# Mutational analysis of a minibinder against a streptococcal bacteriocin immunity protein

The starting design was a 69-residue minibinder that laid two helices against a largely helical face of a bacteriocin immunity protein from Streptococcus.

Starting design: PSAISLQLYENAQINFVKAIEYLIEFAEMGVSKLSKWDLEVVEVLLDMIKDPLEVMKKYEKEKAEDEAQ

Target, possibly one domain of the full protein: MEKEQQRLYDVIKQAYDYPENRANSHLARLLLSASNQLIKNSNPLTIAEQLNQALDDYLQANDLLLPKSLCGFKQSLDAYLLEKG

Backbone model:
């Protein structure tokens, strides 16, 4: 796996390892689906963009603030997108 | 696209286990807590088990072919 694919994979995996994120079926599905697209050798930049947008859409649609269990994930995802953007 | 690497195989193994674990936890919540929407989520989760399995099978096939050389 390319270094950048592995970096994004690890970021997603760390988020999935938070119990609060697994207990939320929408978050668990978003994270695991993105992780599976990475192992299928999909473009990591595209996956990161789609995952970031899907998270923002989920929070907005449910009138939610970013939970503490995703703060580190969101920071890492934003940093990844900035480096590739 | 490239040949399946050992790292990709290991990541697929991790994802396979996580998908199985999530399905077991989901089933333990009980049918009375499921909506029609949740049943569609289960369908997606079953596909999530299939995806890493396909990656692992491809790696094992490629490894067997290399060893036969």
């Amino acid at each position: 796996m390319e270094k950048e694919q592995q970096r994004l994979y690890d970021v997603i995996k760390q988020a999935y390892d938070y119990p609060e994120n697994r207990a939320n079926s929408h978050l668990a599905r978003l994270l695991l689906s993105a992780s599976n697209q990475l192992i299928k050798n999909s473009n990591p930049l595209t996956i990161a963009e789609q995952l970031n947008q899907a998270l923002d859409d989920y929070l907005q649609a449910n009138d939610l603030l970013l939970p503490k269990s995703l703060c580190g994930f969101k920071q890492s995802l934003d940093a990844y997108l900035l480096e590739k953007g | 696209p490239s040949a399946i690497s050992l790292q990709l195989y290991e990541n697929a193994q991790i994802n396979f286990v996580k998908a199985i674990e999530y399905l077991i936890e989901f089933a333990e919540m009980g049918v009375s807590k499921l909506s029609k929407w949740d049943l569609e989520v289960v369908e997606v989760l079953l596909d999530m088990i299939k995806d890493p399995l396909e990656v692992m099978k491809k790696y094992e096939k490629e490894k067997a072919e290399d060893e036969a050389q």

All structures and outcomes described here were computed, so each change in binding is a prediction rather than a measurement.

On the binder's first helix, Asn11 and Asn15 formed hydrogen bonds around target Tyr9, while Lys18 made a salt bridge with target Asp17. On the second, Met48 lay against target Arg29 and Leu32, and Asp51 paired with target Lys40. Binder Leu8, Pro52 and Val55 gathered around target Ile39. Each variant was made from, and compared with, the best design so far, termed the reference.

(1) The mutation p.Trp37Glu replaced a second-helix tryptophan that had no steady contact with the target. With this mutation, affinity was predicted to increase, and the variant became the reference. Glu37 only grazed target Ser25 and His26, while binder Tyr22 gained contacts with target Leu32 and the backbone of target Arg22. The benefit probably came from exchanging a bulky, unengaged ring for a polar side chain better suited to the edge of the interface.

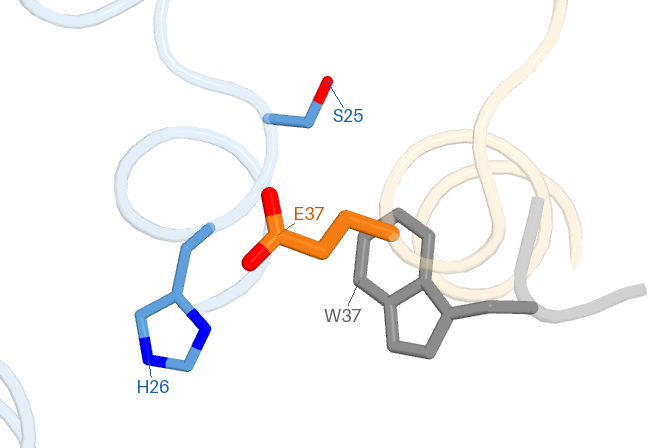
The p.Trp37Glu site, with the old side chain in gray laid onto the new pose, the new one in orange, and target Ser25 and His26 in blue. Each close-up shows one of several predicted models, with close polar atoms joined by dashes; some don't hold up in repeat predictions, and the text doesn't count them.

(2) The variant p.Asn15Trp + p.Glu40Asp altered both helices. Asn15 had hydrogen-bonded to target Tyr9 and Ser35, and Glu40 had formed a salt bridge with target Arg29. When evaluated, the pair greatly hurt predicted binding. The binder could no longer be placed reliably on the target. Tryptophan may have crowded a closely fitted polar site, and the shorter aspartate may have fallen short of the arginine, but their effects could not be separated.

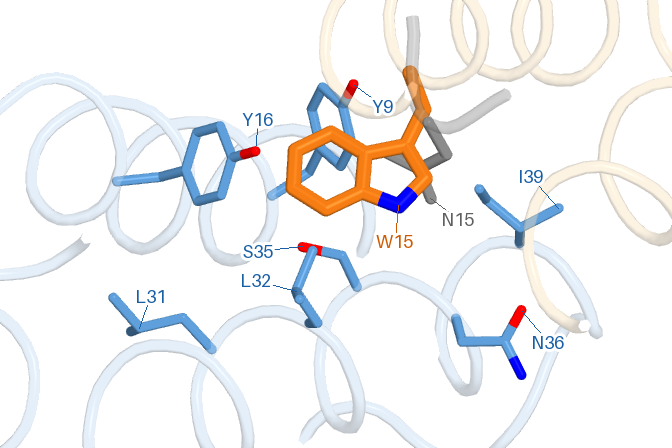
The p.Asn15Trp site, with target residues including Tyr9, Ser35 and Asn36.

(3) In p.Asn11Val, valine replaced a first-helix asparagine that had hydrogen-bonded to target Gln6 and rested against target Tyr9, with which it also shared a backbone hydrogen bond. After this mutation, the complex was expected to form far less readily. No dependable binding geometry emerged. Valine cannot make side-chain hydrogen bonds, and its branching is awkward in a helix, either of which could have mattered.

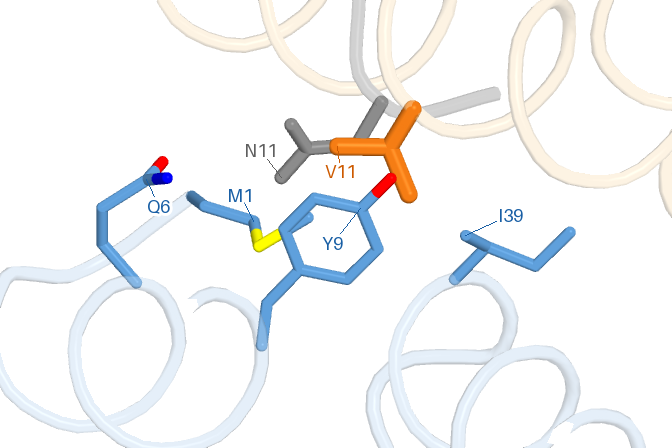
The p.Asn11Val site, with target Met1, Gln6, Tyr9 and Ile39.

(4) The pair p.Asn11Gln + p.Asp51Asn lengthened the amide beside target Gln6 and Tyr9, and neutralized an aspartate that had a hydrogen bond to target Asn36 and a salt bridge to target Lys40. The change severely hurt modelled binding, and the binder's position became uncertain. Loss of the charge pairing was a plausible cause, although this variant alone could not assign the damage to either mutation.

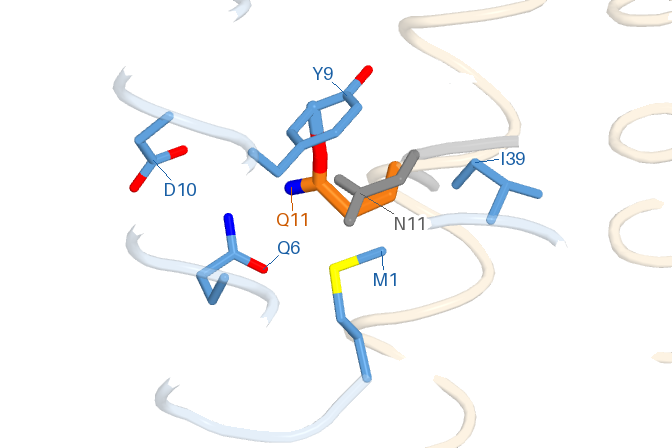
The p.Asn11Gln site, with target residues including Gln6, Tyr9 and Asp10.

(5) The mutation p.Asp38Leu exchanged a second-helix aspartate, hydrogen-bonded to target Ser25, for a hydrocarbon side chain of similar shape. Predicted binding afterwards was much weaker. The complex was too uncertain for new contacts to be read, but leucine cannot accept a bond from the serine hydroxyl, which suggested that this polar contact helped to locate the helix.

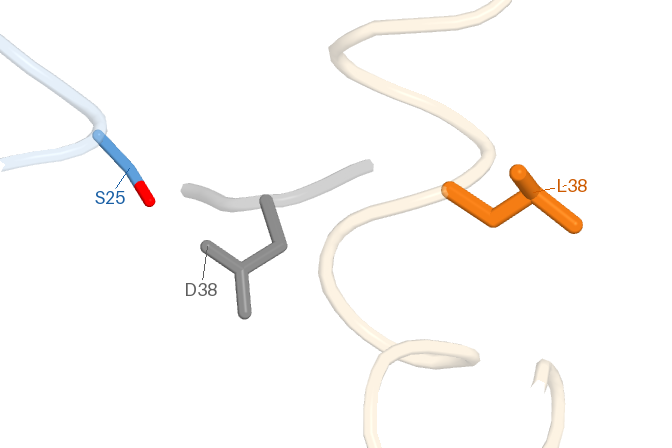
The p.Asp38Leu variant laid onto the earlier design's pose, beside target Ser25.

(6) With p.Asn11Ser, a small hydroxyl side chain took the place of the amide that met target Gln6 and Tyr9. Owing to this mutation, the computed complex weakened sharply, and no trustworthy arrangement was found. Taken with the valine result, this implied that polarity alone was insufficient and that the position needed the reach or bonding pattern of an amide.

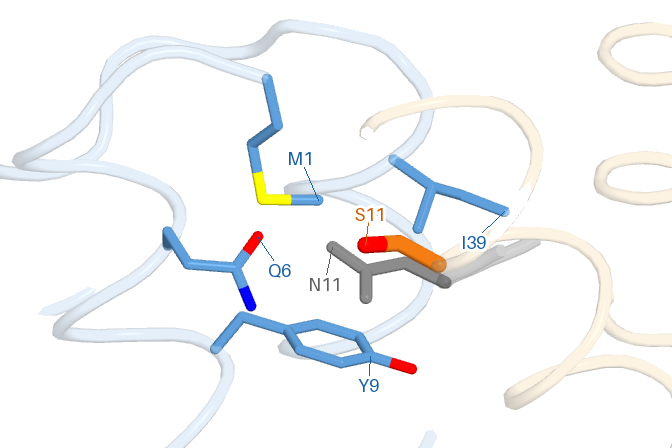
The p.Asn11Ser site, with target Met1, Gln6, Tyr9 and Ile39.

(7) The mutation p.Gln7Val changed a residue early in the first helix that had leaned on target Gln6. Affinity was predicted to increase greatly, and Val7 joined Glu37 in the reference. The valine touched both Glu2 and Gln6 of the target. Nearby, binder Ala3 gained contact with target Glu2, and binder Ile4 and Leu8 with target Gln5. A compact nonpolar side chain apparently let this end of the helix settle closer than the long, flexible glutamine had allowed, although some contacts farther along were lost.

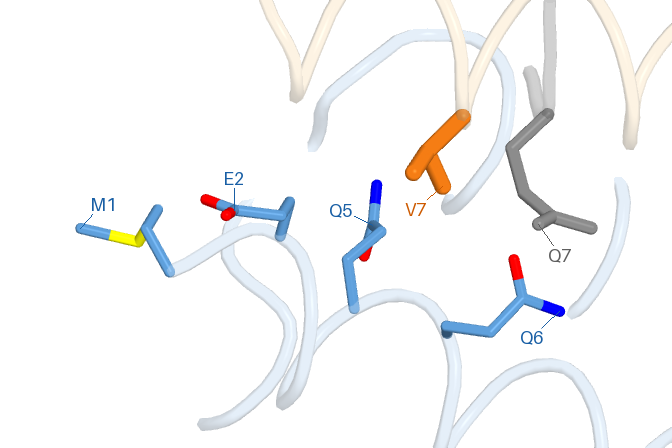
The p.Gln7Val site, with target Met1, Glu2, Gln5 and Gln6.

(8) In p.Tyr22Lys, lysine replaced a first-helix tyrosine that had lain against target Tyr16, Arg22 and Leu32 and hydrogen-bonded to target Asp17 and Arg22. On evaluation, the mutation hurt predicted binding and was set aside. Lys22 was left with a hydrogen bond to the backbone of target Arg22, and binder Ala3 and Ile4 lost their hold near the target's N-terminus. The flexible lysine probably could not replace the packing of the ring.

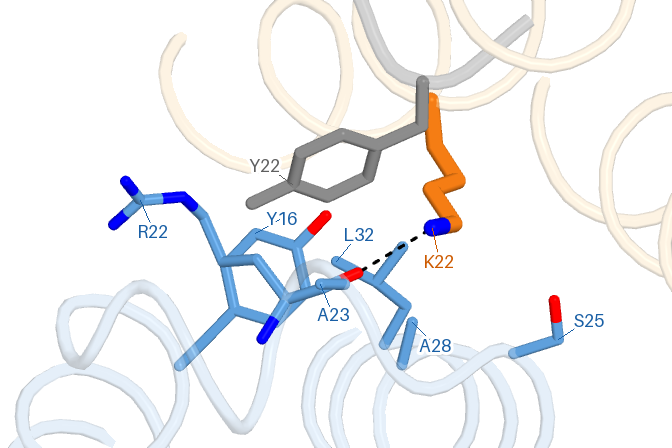
The p.Tyr22Lys site, with the old binder laid onto the new pose near target Tyr16, Arg22 and Leu32.

(9) The mutation p.Lys18Met removed a positive charge that had paired with target Asp17 but also sat near the like charge of target Lys13. The resulting complex was expected to form less readily. Met18 nestled against target Tyr16, Lys13 and Leu32, yet the salt bridge was gone, and binder Ala3, Ile4 and Val7 lost contacts with target Glu2 and Gln5. The added local packing seemingly failed to repay those combined losses.

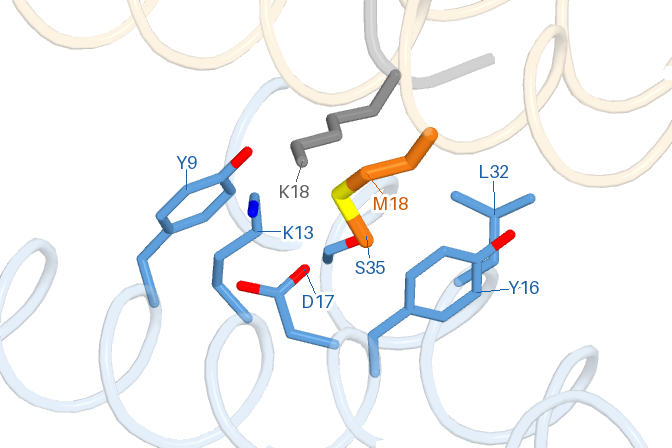
The p.Lys18Met site, with target residues including Lys13, Tyr16, Asp17 and Leu32.

(10) The variant p.Tyr22Lys + p.Pro52Ala again replaced the tyrosine among target Tyr16, Asp17, Arg22 and Leu32, together with a second-helix proline that had rested on target Ile39. The change helped predicted binding, and both mutations entered the reference. Lys22 again bonded to the backbone of target Arg22, while Ala52 scarcely reached target Ile39. Because p.Tyr22Lys alone had been unfavorable in the same background, the gain was attributable to p.Pro52Ala, at least in this pairing. Alanine restores the backbone hydrogen-bond donor that proline lacks, so a more regular helix was the likely explanation.

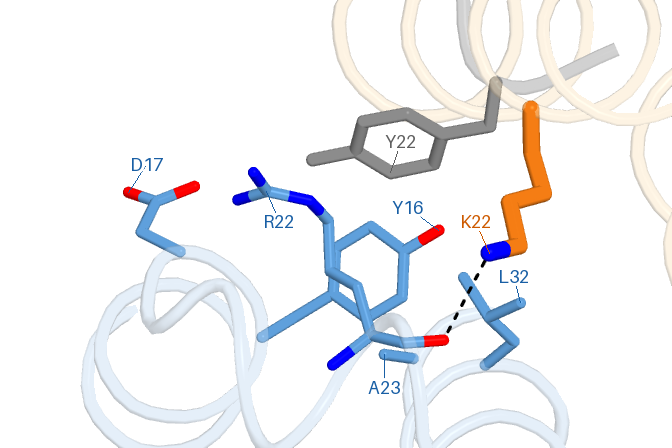
The p.Tyr22Lys site, with target Tyr16, Asp17, Arg22, Ala23 and Leu32.

(11) The mutation p.Asn11Gln was next made alone, at the asparagine that still engaged target Gln6 and Tyr9. Computed binding afterwards was about the same, and the reference kept Asn11. Gln11 preserved the contacts with target Tyr9 and hydrogen-bonded to target Gln5 instead of Gln6, so a longer amide appeared able to do similar work. This cast suspicion on p.Asp51Asn in variant 4, though the reference had changed in between.

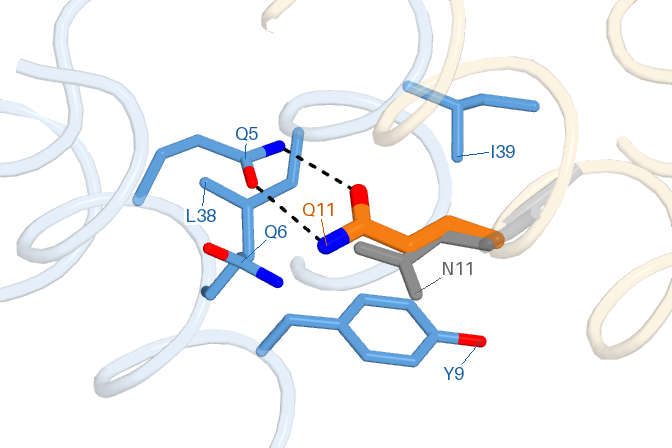
The p.Asn11Gln site, with target residues including Gln5, Gln6 and Tyr9.

(12) In p.Val55Pro, proline replaced a second-helix valine that sat against target Ile39. As a result, the modelled complex weakened. Pro55 still met the same isoleucine and nothing shifted elsewhere, so the contacts did not explain the loss. Strain on the helical backbone was a reasonable inference, consistent with the benefit of removing binder Pro52.

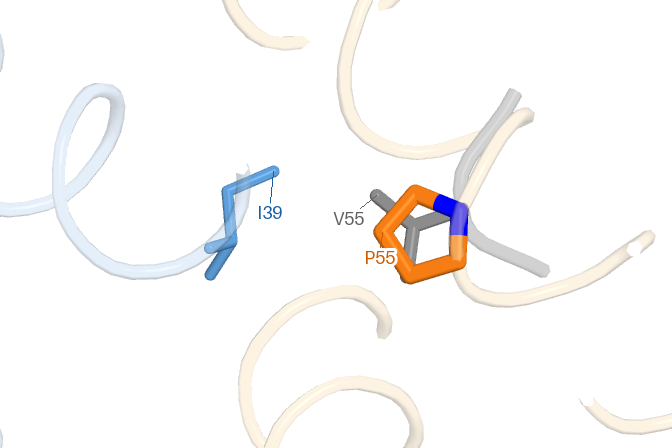
The p.Val55Pro site, beside target Ile39.

(13) The pair p.Ala12Arg + p.Ile14Arg placed two long, positive side chains on the first helix. Ala12 had only brushed target Ile39, whereas Ile14 had packed against target Tyr9 and Lys13. Affinity was predicted to decrease steeply. Arg12 lay on target Ile39 and bonded to its backbone, but Arg14 made only glancing contacts, and binder Leu8 parted from target Ile39. Lost nonpolar packing and repulsion from target Lys13 may both have contributed, although neither mutation was tested alone.

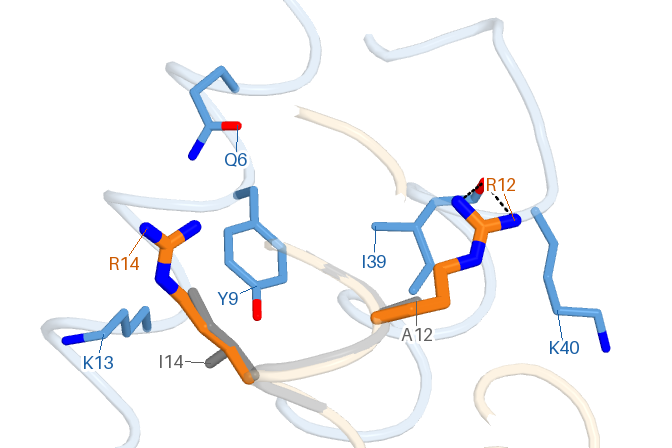
The p.Ala12Arg + p.Ile14Arg sites, with target Gln6, Tyr9, Lys13, Ile39 and Lys40.

(14) The mutation p.Ile14Thr put a smaller, more polar residue where isoleucine had covered target Tyr9 and Lys13. When assessed, it hurt computed binding. Thr14 hardly reached either partner, and binder Ala3 and Ile4 lost their contacts near the target's N-terminus. The position seemed to need enough nonpolar bulk to span the aromatic ring and the hydrocarbon part of the lysine.

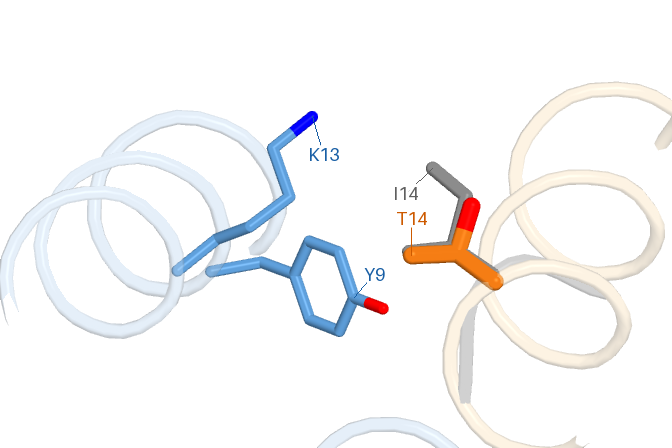
The p.Ile14Thr site, with target Tyr9 and Lys13.

(15) In p.Leu8Tyr + p.Lys22Ile, the original leucine had fitted among target Gln5, Ile39 and Asn41, and the lysine had bonded to the backbone of target Arg22. With both replaced, the complex was expected to form much less readily. Tyr8 kept the leucine's neighbors and added hydrogen bonds to target Gln5 and Asn41, while Ile22 rested on target Arg22 without the backbone bond. However, binder Ala3, Ile4 and Val7 all lost contacts. The larger ring may have levered that end of the helix away, but the role of Ile22 remained unresolved.

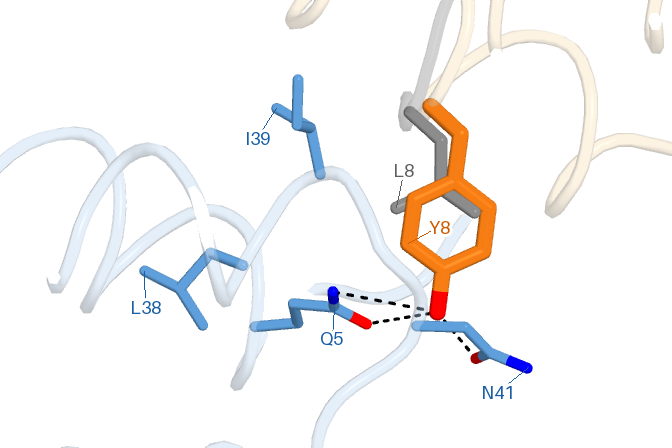
The p.Leu8Tyr site, with target Gln5, Leu38, Ile39 and Asn41.

(16) The variant p.Lys18Ile + p.Glu40Gly removed a lysine that touched target Tyr16 and paired with target Asp17, and a glutamate that by then only skimmed target Arg29. The change was roughly neutral for predicted binding and was not retained. Ile18 lay against target Lys13 and Tyr16, Gly40 remained marginal, and binder Asn15 gained a hydrogen bond to target Ser35. The salt bridge thus appeared dispensable here, perhaps because, unlike with Met18, no contacts were lost elsewhere. Opposing effects of the two mutations could not be excluded.

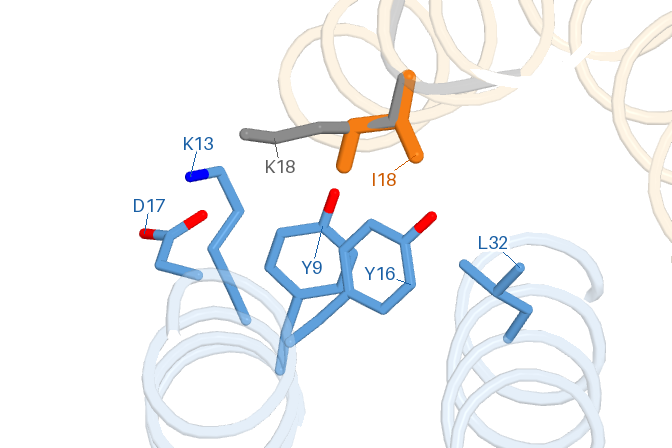
The p.Lys18Ile site, with target residues including Lys13, Tyr16 and Asp17.

(17) The mutation p.Glu37Gln took the charge from a residue in faint contact with target Ser25. Modelled binding afterwards was essentially the same, and Glu37 stayed in the reference. Gln37 touched the serine just as lightly, supporting the view that the earlier gain here came from losing tryptophan rather than from acquiring a negative charge.

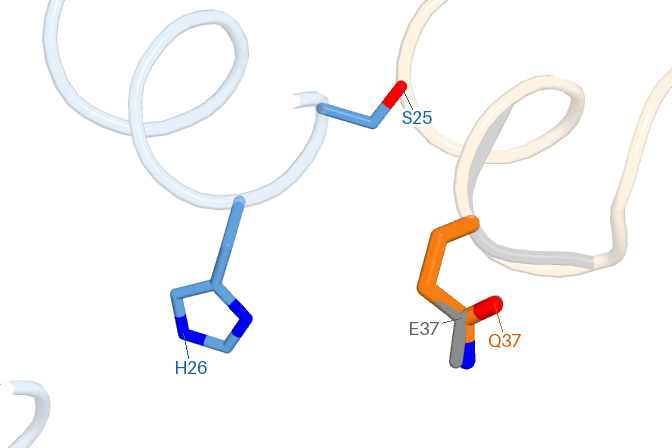
The p.Glu37Gln site, with target Ser25 and His26.

(18) In p.Val41Ala, a second-helix valine that had packed against target Ser25 and Arg29 was trimmed to alanine. Owing to this mutation, the complex was predicted to weaken. Ala41 was barely within reach of either residue, and although binder Val44 picked up contacts with target Arg29 and Ser33, these apparently did not make up for the missing bulk.

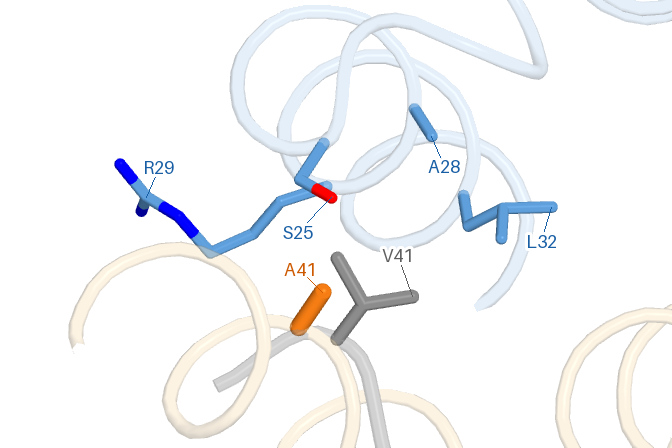
The p.Val41Ala site, with target Ser25, Ala28, Arg29 and Leu32.

The best design overall was variant 10, which differed from the start by p.Gln7Val + p.Tyr22Lys + p.Trp37Glu + p.Pro52Ala. It ranked far above the starting design in predicted binding, and its interface was modelled with confidence.

Final design: PSAISLVLYENAQINFVKAIEKLIEFAEMGVSKLSKEDLEVVEVLLDMIKDALEVMKKYEKEKAEDEAQ

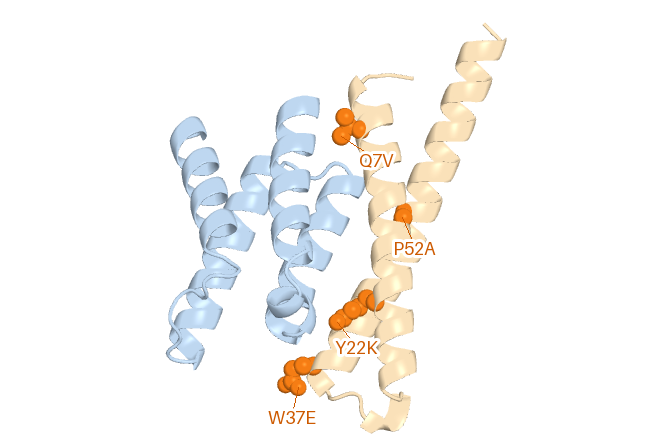
The whole final complex, with the target in pale blue, the binder in pale orange, and the side chains that differ from the start as orange spheres.

On the binder's first helix, the predictions favored a compact nonpolar residue at position 7, against target Glu2 and Gln6, and a larger one at 14, across target Tyr9 and Lys13. Position 11 did best with an amide beside target Tyr9. They also supported keeping Leu8 near target Ile39 and Asn15 between target Tyr9 and Ser35, although both were altered only in pairs. Lysine at 18, paired with target Asp17, was preferred to methionine, while isoleucine was tolerated in one combination. At 22, tyrosine outperformed lysine in the direct comparison, even though the final design carried lysine.

On the second helix, the predictions favored aspartate at 38 for target Ser25, valine at 41 for target Ser25 and Arg29, and, less certainly, aspartate at 51 for target Asn36 and Lys40. Binder Val44 and Met48 covered target Leu32 but were never varied. Position 37 accepted either glutamate or glutamine. The predictions argued against tryptophan there, against proline at 52 or 55, and against shrinking the side chains at 11, 14 or 41. Variants with bulky replacements at 8, 12 or 15 also fared poorly, each alongside a second mutation, and new local contacts did not rescue variants in which the start of the first helix lost its packing against the target.